# Nanobody substitutions against LolA

The target is the outer membrane lipoprotein carrier protein LolA from Crocinitomicaceae.

Target sequence: MKPVLLLFIFISLNIYAQEVPLTETELKAFTTRIETETKKLTSLTTDFEQQKHLAFLSNDIQSYGKMFLRADGALKWSYTEPNKYSVIFKNNAIYINDNGKKSTVSGDQDMFKKINHLIAGSVSGKLFNDNDFSIRYFKVDNEIKVKLIPDNKTLKKYLTEVHLYFPQNEALVSKVKLIEPSGDYTLILFKNKKLNVKIDPNIFKH

Starting nanobody, numbered sequentially along the chain: EVQLVESGGGLVQAGGSLRLSCVASGISLDDNVLAWYRQPPGNERDWVATIYKTDTNYADSVKGRFTVSRDNAKNTLYLQMNSLEPEDTATYYCWDSDLRIWGQGTLVTVSS

Folding the sequences together gives this model.
Amino acid sequence: MKPVLLLFIFISLNIYAQEVPLTETELKAFTTRIETETKKLTSLTTDFEQQKHLAFLSNDIQSYGKMFLRADGALKWSYTEPNKYSVIFKNNAIYINDNGKKSTVSGDQDMFKKINHLIAGSVSGKLFNDNDFSIRYFKVDNEIKVKLIPDNKTLKKYLTEVHLYFPQNEALVSKVKLIEPSGDYTLILFKNKKLNVKIDPNIFKH
Amino acid sequence: EVQLVESGGGLVQAGGSLRLSCVASGISLDDNVLAWYRQPPGNERDWVATIYKTDTNYADSVKGRFTVSRDNAKNTLYLQMNSLEPEDTATYYCWDSDLRIWGQGTLVTVSS
Repeated sequence: MKPVLLLFIFISLNIYAQEVPLTETELKAFTTRIETETKKLTSLTTDFEQQKHLAFLSNDIQSYGKMFLRADGALKWSYTEPNKYSVIFKNNAIYINDNGKKSTVSGDQDMFKKINHLIAGSVSGKLFNDNDFSIRYFKVDNEIKVKLIPDNKTLKKYLTEVHLYFPQNEALVSKVKLIEPSGDYTLILFKNKKLNVKIDPNIFKH
Repeated sequence: EVQLVESGGGLVQAGGSLRLSCVASGISLDDNVLAWYRQPPGNERDWVATIYKTDTNYADSVKGRFTVSRDNAKNTLYLQMNSLEPEDTATYYCWDSDLRIWGQGTLVTVSS
């Protein structure tokens, strides 16, 4: 009885991945690393996998695509599977191509722009000056986890938290989790990053 | 040109029904994850219902009273609200979770 009970206790302790706040020294090292490496960045291309988790579905909704980022702030999300569509952010405007049908987003979608700039901001070195979020930094396993909690009432309408994951000793985000008020979430995994490659200018044309 | 436009809000007595519509232009809603949210006056926004294809989910407070549906031919998302209560008073917003675009809202007021 007693040895089996002790085994269960140890197993329980190992189930919980513990988030340990960064020390001031660790935080300074992390922020310095990001600022240093992102100043060198002129472009980024990466594959991504997107998993949308809805509590009422047994399987996540999978999407695949490529993301393109230029140092001047131009950003493109190009979804290729299962449906083809793209979103381009440039010059403070949003352009959508929905399976060949091109449109622009009308009206002011500042919070939607902020979410996408936040995801890309870890690569541009602009992560730390956004007053719309409370930002907390943790170690979890071999990753740095950054939690962003919206302070802006408009942004809270469709985000509870954003989590950014950086592999240990790296300056580029590998995983993003966007948590909606429903409890549903979107998880984006970046793979096959290529830095400072020349991007065909036509990629960002609408 | 890309817009989500809600309609069908208004004043209704408790126990009544309303049907909200959200019409999309400039994009197709087909196979997108779509949701309704609501913001009661002076309060935080609450999730109401989500639909993906034919699968649906609801907040506990509206289960059995509200029904979310879609008509892909009309590029329209619906919310049928039955047995309305004063606590259902809110601005109702349509949300496309794939494109992360939301509408401007439609006000529902339920009087006792």

Every structure and binding outcome here is a computed prediction, not a measurement.

## N57D

What happens when N57, in the binder's CDR2, becomes aspartate?

Predicted affinity falls sharply, and the starting design remains the reference, the best design so far. N57 rests against the target's F56, whereas the variant cannot be placed reliably on the target. A negative charge may be poorly tolerated beside that aromatic ring.

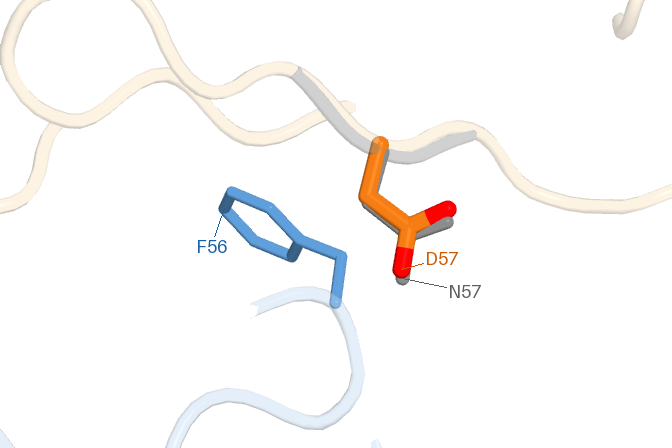
N57D laid onto the reference pose, with the old side chain gray, the new one orange and target F56 blue. Each close-up shows one of several predicted models, with close polar atoms joined by dashes; a bond that most other predictions lack is treated as absent in the text.

## S97K

How does lysine fare in place of S97 in CDR3?

The variant ranks about level with the reference and is not kept. S97 hydrogen-bonds to target K52 and E180, while K97 lies against L54 and forms salt bridges with E180 and D184. Binder V33 also loses target K52, and binder W47 loses S182, so gains and losses may cancel.

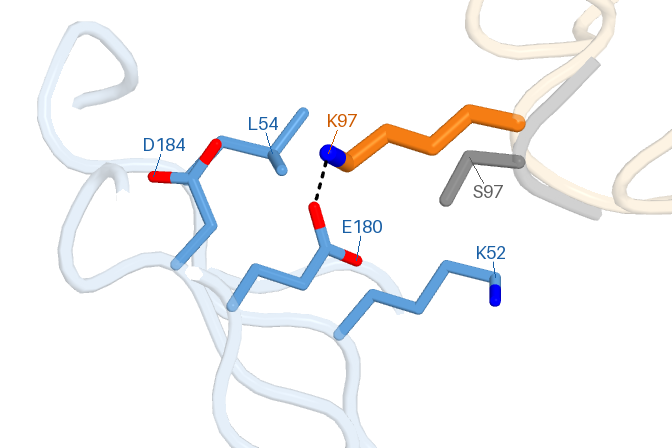
S97K among target K52, L54, E180 and D184.

## W95Y

What follows from exchanging W95 in CDR3 for tyrosine?

Predicted affinity is essentially unchanged, and W95 stays. The tryptophan presses against target Y158, whereas the smaller tyrosine only grazes E180. The contacts do not explain why giving up that packing costs so little.

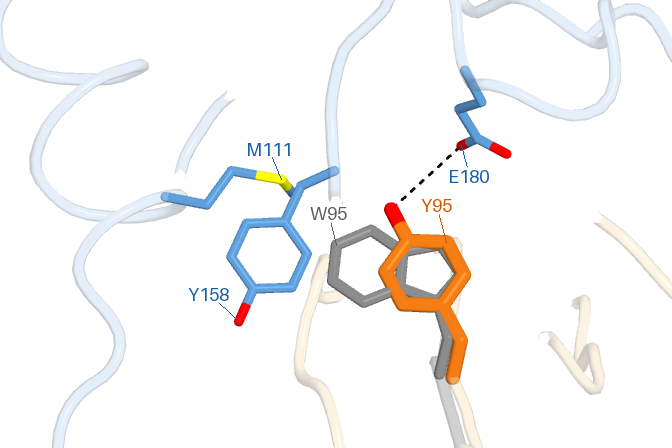
W95Y with target M111, Y158 and E180.

## D55N

How does the design respond when D55 in CDR2 becomes asparagine?

It ranks lower, so D55 is retained. The aspartate sits against target F56 and L57, but the variant has no dependable binding pose. Asparagine is nearly the same shape, which suggests that the charge matters.

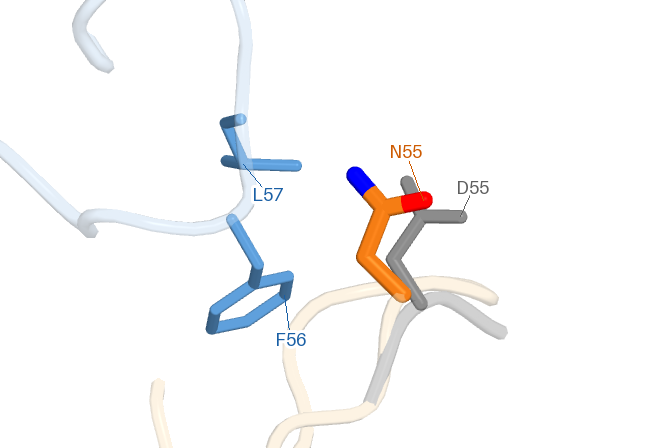
D55N laid onto the reference pose near target F56 and L57.

## D55G

What does glycine do at the same position?

This substitution is predicted to destabilize the complex and is dropped. It removes the side chain lying by target F56 and L57, and the modelled placement becomes uncertain. Lost charge, lost packing or a looser loop could each contribute.

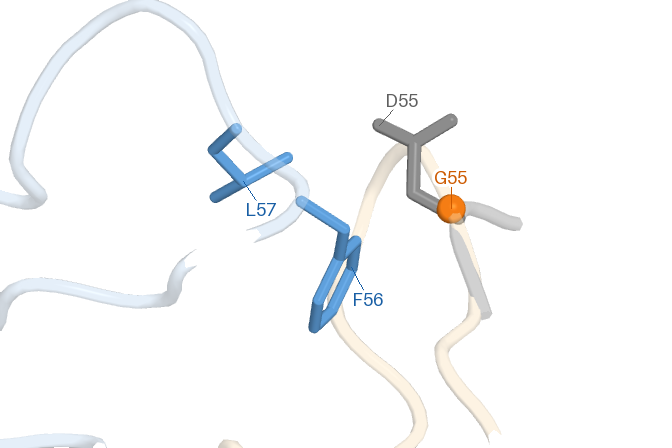
D55G superimposed on the reference pose beside target F56 and L57.

## D55E

Where does glutamate at position 55 rank?

It roughly ties with the reference, which keeps D55. E55 still touches target L57 but trades F56 for packing and hydrogen bonds with S58. Elsewhere, binder V2 and W47 stop packing against target T104 and S182, respectively. Taken together, the variants at 55 suggest a preference for negative charge, although no salt bridge explains it.

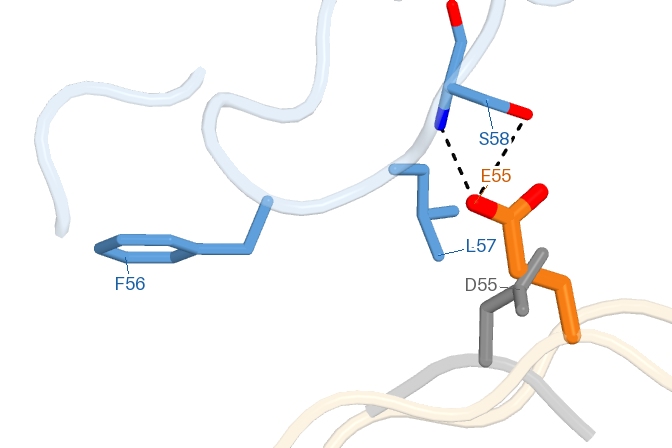
D55E with target F56, L57 and S58.

## R100Y

What is the effect of replacing R100 in CDR3 with tyrosine?

Predicted affinity increases, and this variant becomes the reference. R100 forms a salt bridge with target E180; Y100 instead nestles against M111, I115 and L178 and hydrogen-bonds to T186. Binder W102 gains a hydrogen bond to target Y158, while binder V2 loses I96. An aromatic ring probably suits this largely nonpolar patch better than a charged group does.

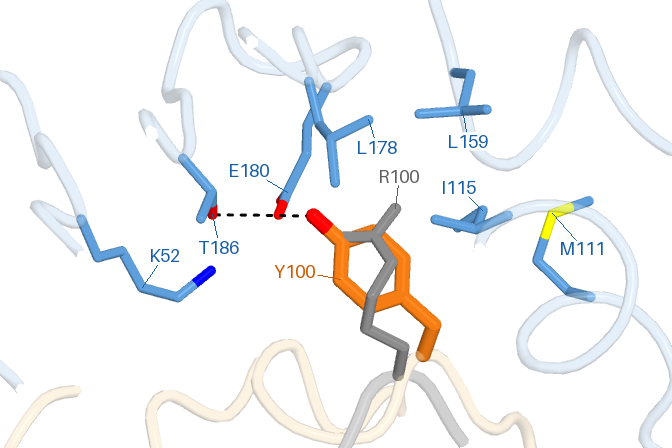
R100Y among target residues including M111, I115, L178, E180 and T186.

## T56A

How does alanine compare with T56 in CDR2?

It is expected to hurt badly, so T56 stays. The threonine only brushes target F56, yet the variant has no trustworthy pose. So light a contact does not explain the loss; T56 may instead help hold the loop's shape.

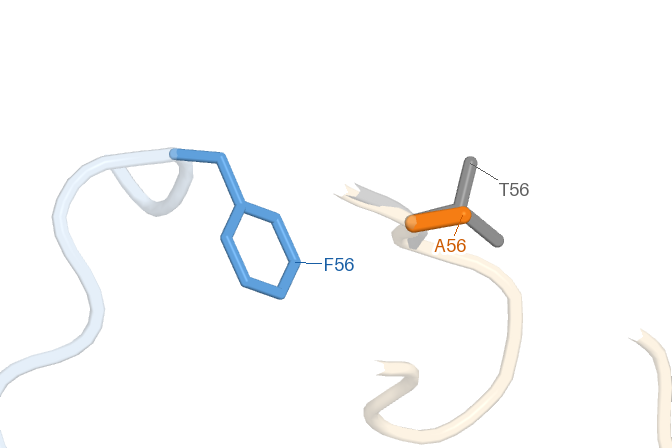
T56A laid onto the reference pose near target F56.

## N57G

What happens when binder N57 becomes glycine?

The variant ranks far higher and becomes the reference, carrying both G57 and Y100. Asparagine leans on target F56, whereas glycine hardly reaches it, so added contact is not the explanation. Removing a polar group from beside the ring, or letting the backbone relax, may be responsible.

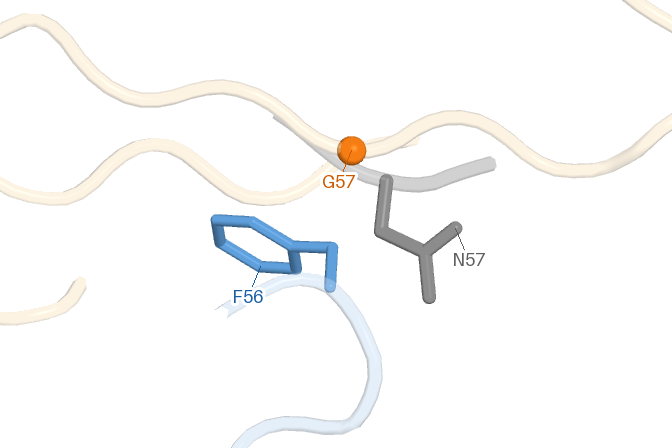
N57G beside target F56.

## G57V

How does valine fare in place of that glycine?

Predicted affinity holds steady, and G57 is kept. V57 restores packing against target F56. Elsewhere, binder Y100 trades target E180 for M111, binder S97 loses its hydrogen bond to E180, and binder R45 no longer sits near the like-charged target K157. Since valine matches glycine, avoiding a polar side chain seems more important here than smallness or flexibility.

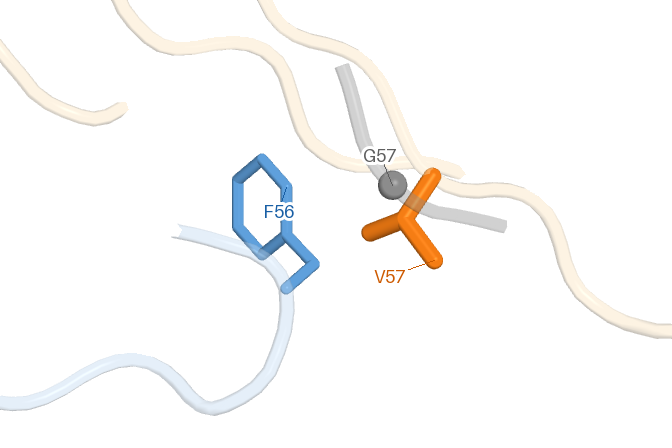
G57V next to target F56.

## Y100R

What does returning arginine to position 100 do, now that G57 is present?

Predicted affinity decreases, and Y100 remains. In this reference the tyrosine touches target I115, L178 and E180. Arginine keeps only I115 and brings its positive charge close to target K52. Repulsion and lost packing probably outweigh the contacts that binder L99 and I101 gain with target Y85 and F112, respectively. Binder D31 also loses its hydrogen bond to target N83.

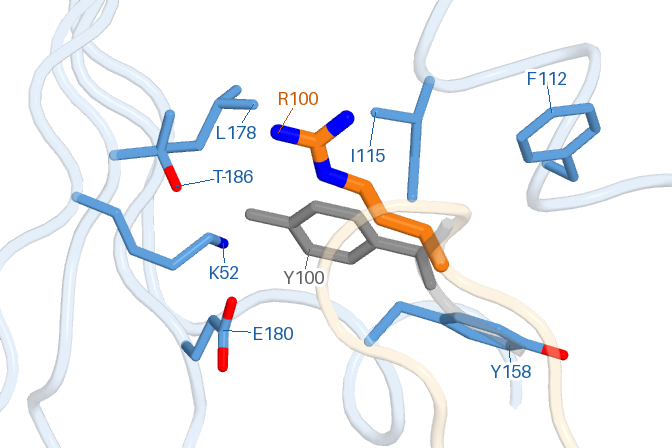
Y100R among target residues including K52, I115, L178 and E180.

## T50R

What follows when T50 in CDR2 becomes arginine?

The variant ranks lower and is set aside. Both side chains contact target F56, and R50 adds a salt bridge with D184. Binder Y52 gains target F56, while binder V33 loses target K52. The new bridge may not repay the cost of fitting a bulky, charged group beside a nonpolar loop.

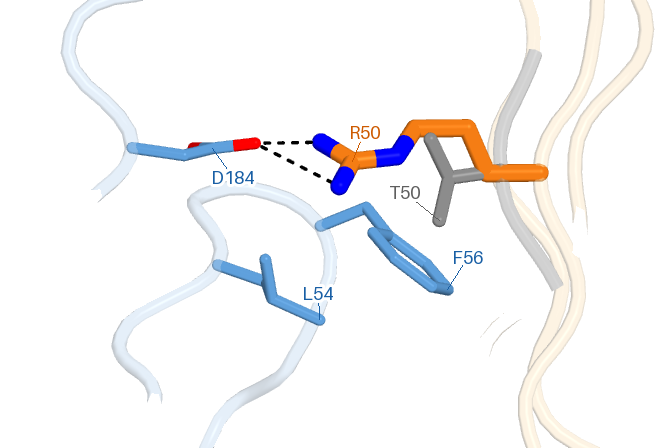
T50R with target L54, F56 and D184.

## S97K with G57 and Y100

How does lysine at position 97 fare in the current reference?

It is predicted to stabilize the complex and is carried forward. As before, it exchanges serine's hydrogen bonds to target K52 and E180 for packing against L54 and salt bridges with E180 and D184. This time binder D98 also gains a salt bridge with target K52, and binder Y100 leaves E180 while gaining M111 and F112. Binder V33 again loses K52, and binder R45 is no longer close to target K157.

The same substitution makes no clear difference in the starting design, so context matters. Nearby Y100 is a plausible cause, but no variant separates its influence from that of G57.

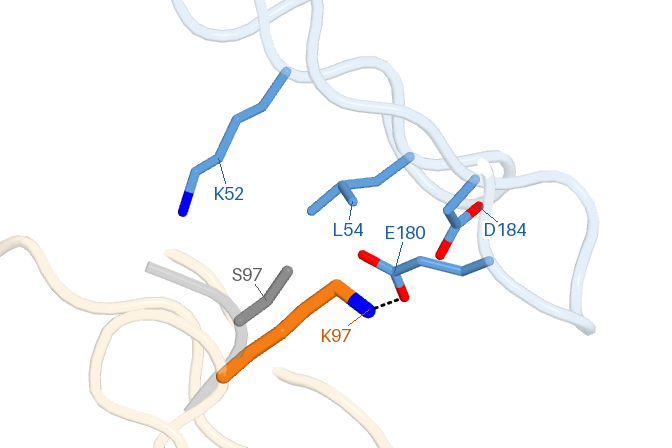
S97K with target K52, L54, E180 and D184.

## D31N

What is the effect of turning D31 in CDR1 into asparagine?

The ranking hardly moves, and D31 stays. Either side chain hydrogen-bonds to target N83, which suggests that this contact does not need a charge.

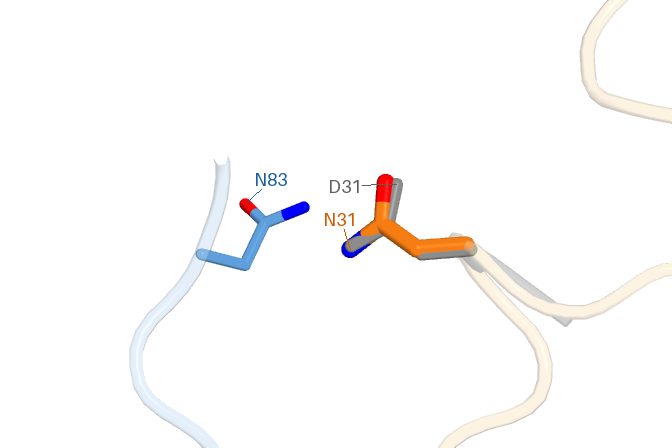
D31N beside target N83.

## D30E

How does glutamate compare with D30 in CDR1?

It is expected neither to help nor to hurt, leaving the reference unchanged. Neither residue makes a lasting contact with the target. Elsewhere, binder V33 and D55 gain target F56, and D55 hydrogen-bonds to the backbone of target S58, perhaps offsetting the loss of binder K97's salt bridge with D184.

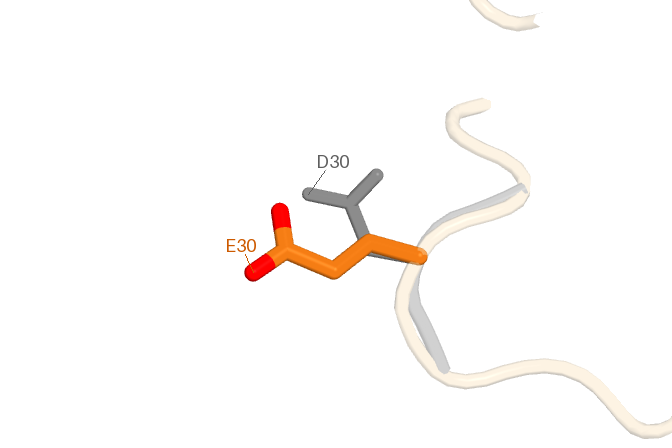
D30E, with no target residue near enough to draw.

## The design with N57G, S97K and R100Y

The best design overall carries these three substitutions. It ranks far higher than the start, and its interface is predicted with confidence.

Final sequence: EVQLVESGGGLVQAGGSLRLSCVASGISLDDNVLAWYRQPPGNERDWVATIYKTDTGYADSVKGRFTVSRDNAKNTLYLQMNSLEPEDTATYYCWDKDLYIWGQGTLVTVSS

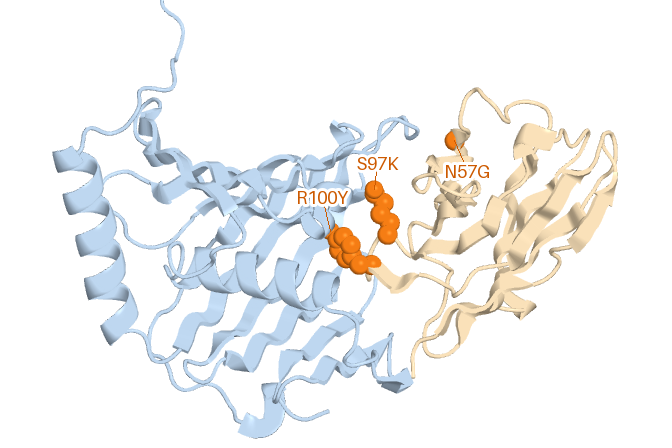
The final complex, with the target pale blue, the binder pale orange and the side chains changed from the start as orange spheres.

## What this target wants from a binder

In the final model, CDR3 carries much of the interface. The predictions favor tyrosine over arginine at binder position 100, where the ring meets target M111, F112, I115 and Y158. With Y100 and G57 present, they also favor lysine at 97, which reaches the acidic target residues E180 and D184 while binder D98 pairs with target K52. Binder L99 adds packing against target I96 and F112, and binder V2, G26 and S28 make backbone hydrogen bonds to target strand residues, though no substitution tests these contacts.

Around the target loop bearing F56 and L57, the predictions favor glycine or valine at binder position 57, an acidic residue at 55, and keeping threonine at 50 and 56. Binder positions 30, 31 and 95 tolerate the conservative substitutions tried.

The predictions disfavor asparagine and especially aspartate at 57, asparagine or glycine at 55, alanine at 56, and arginine at 50 or 100, even where that arginine offers a salt bridge.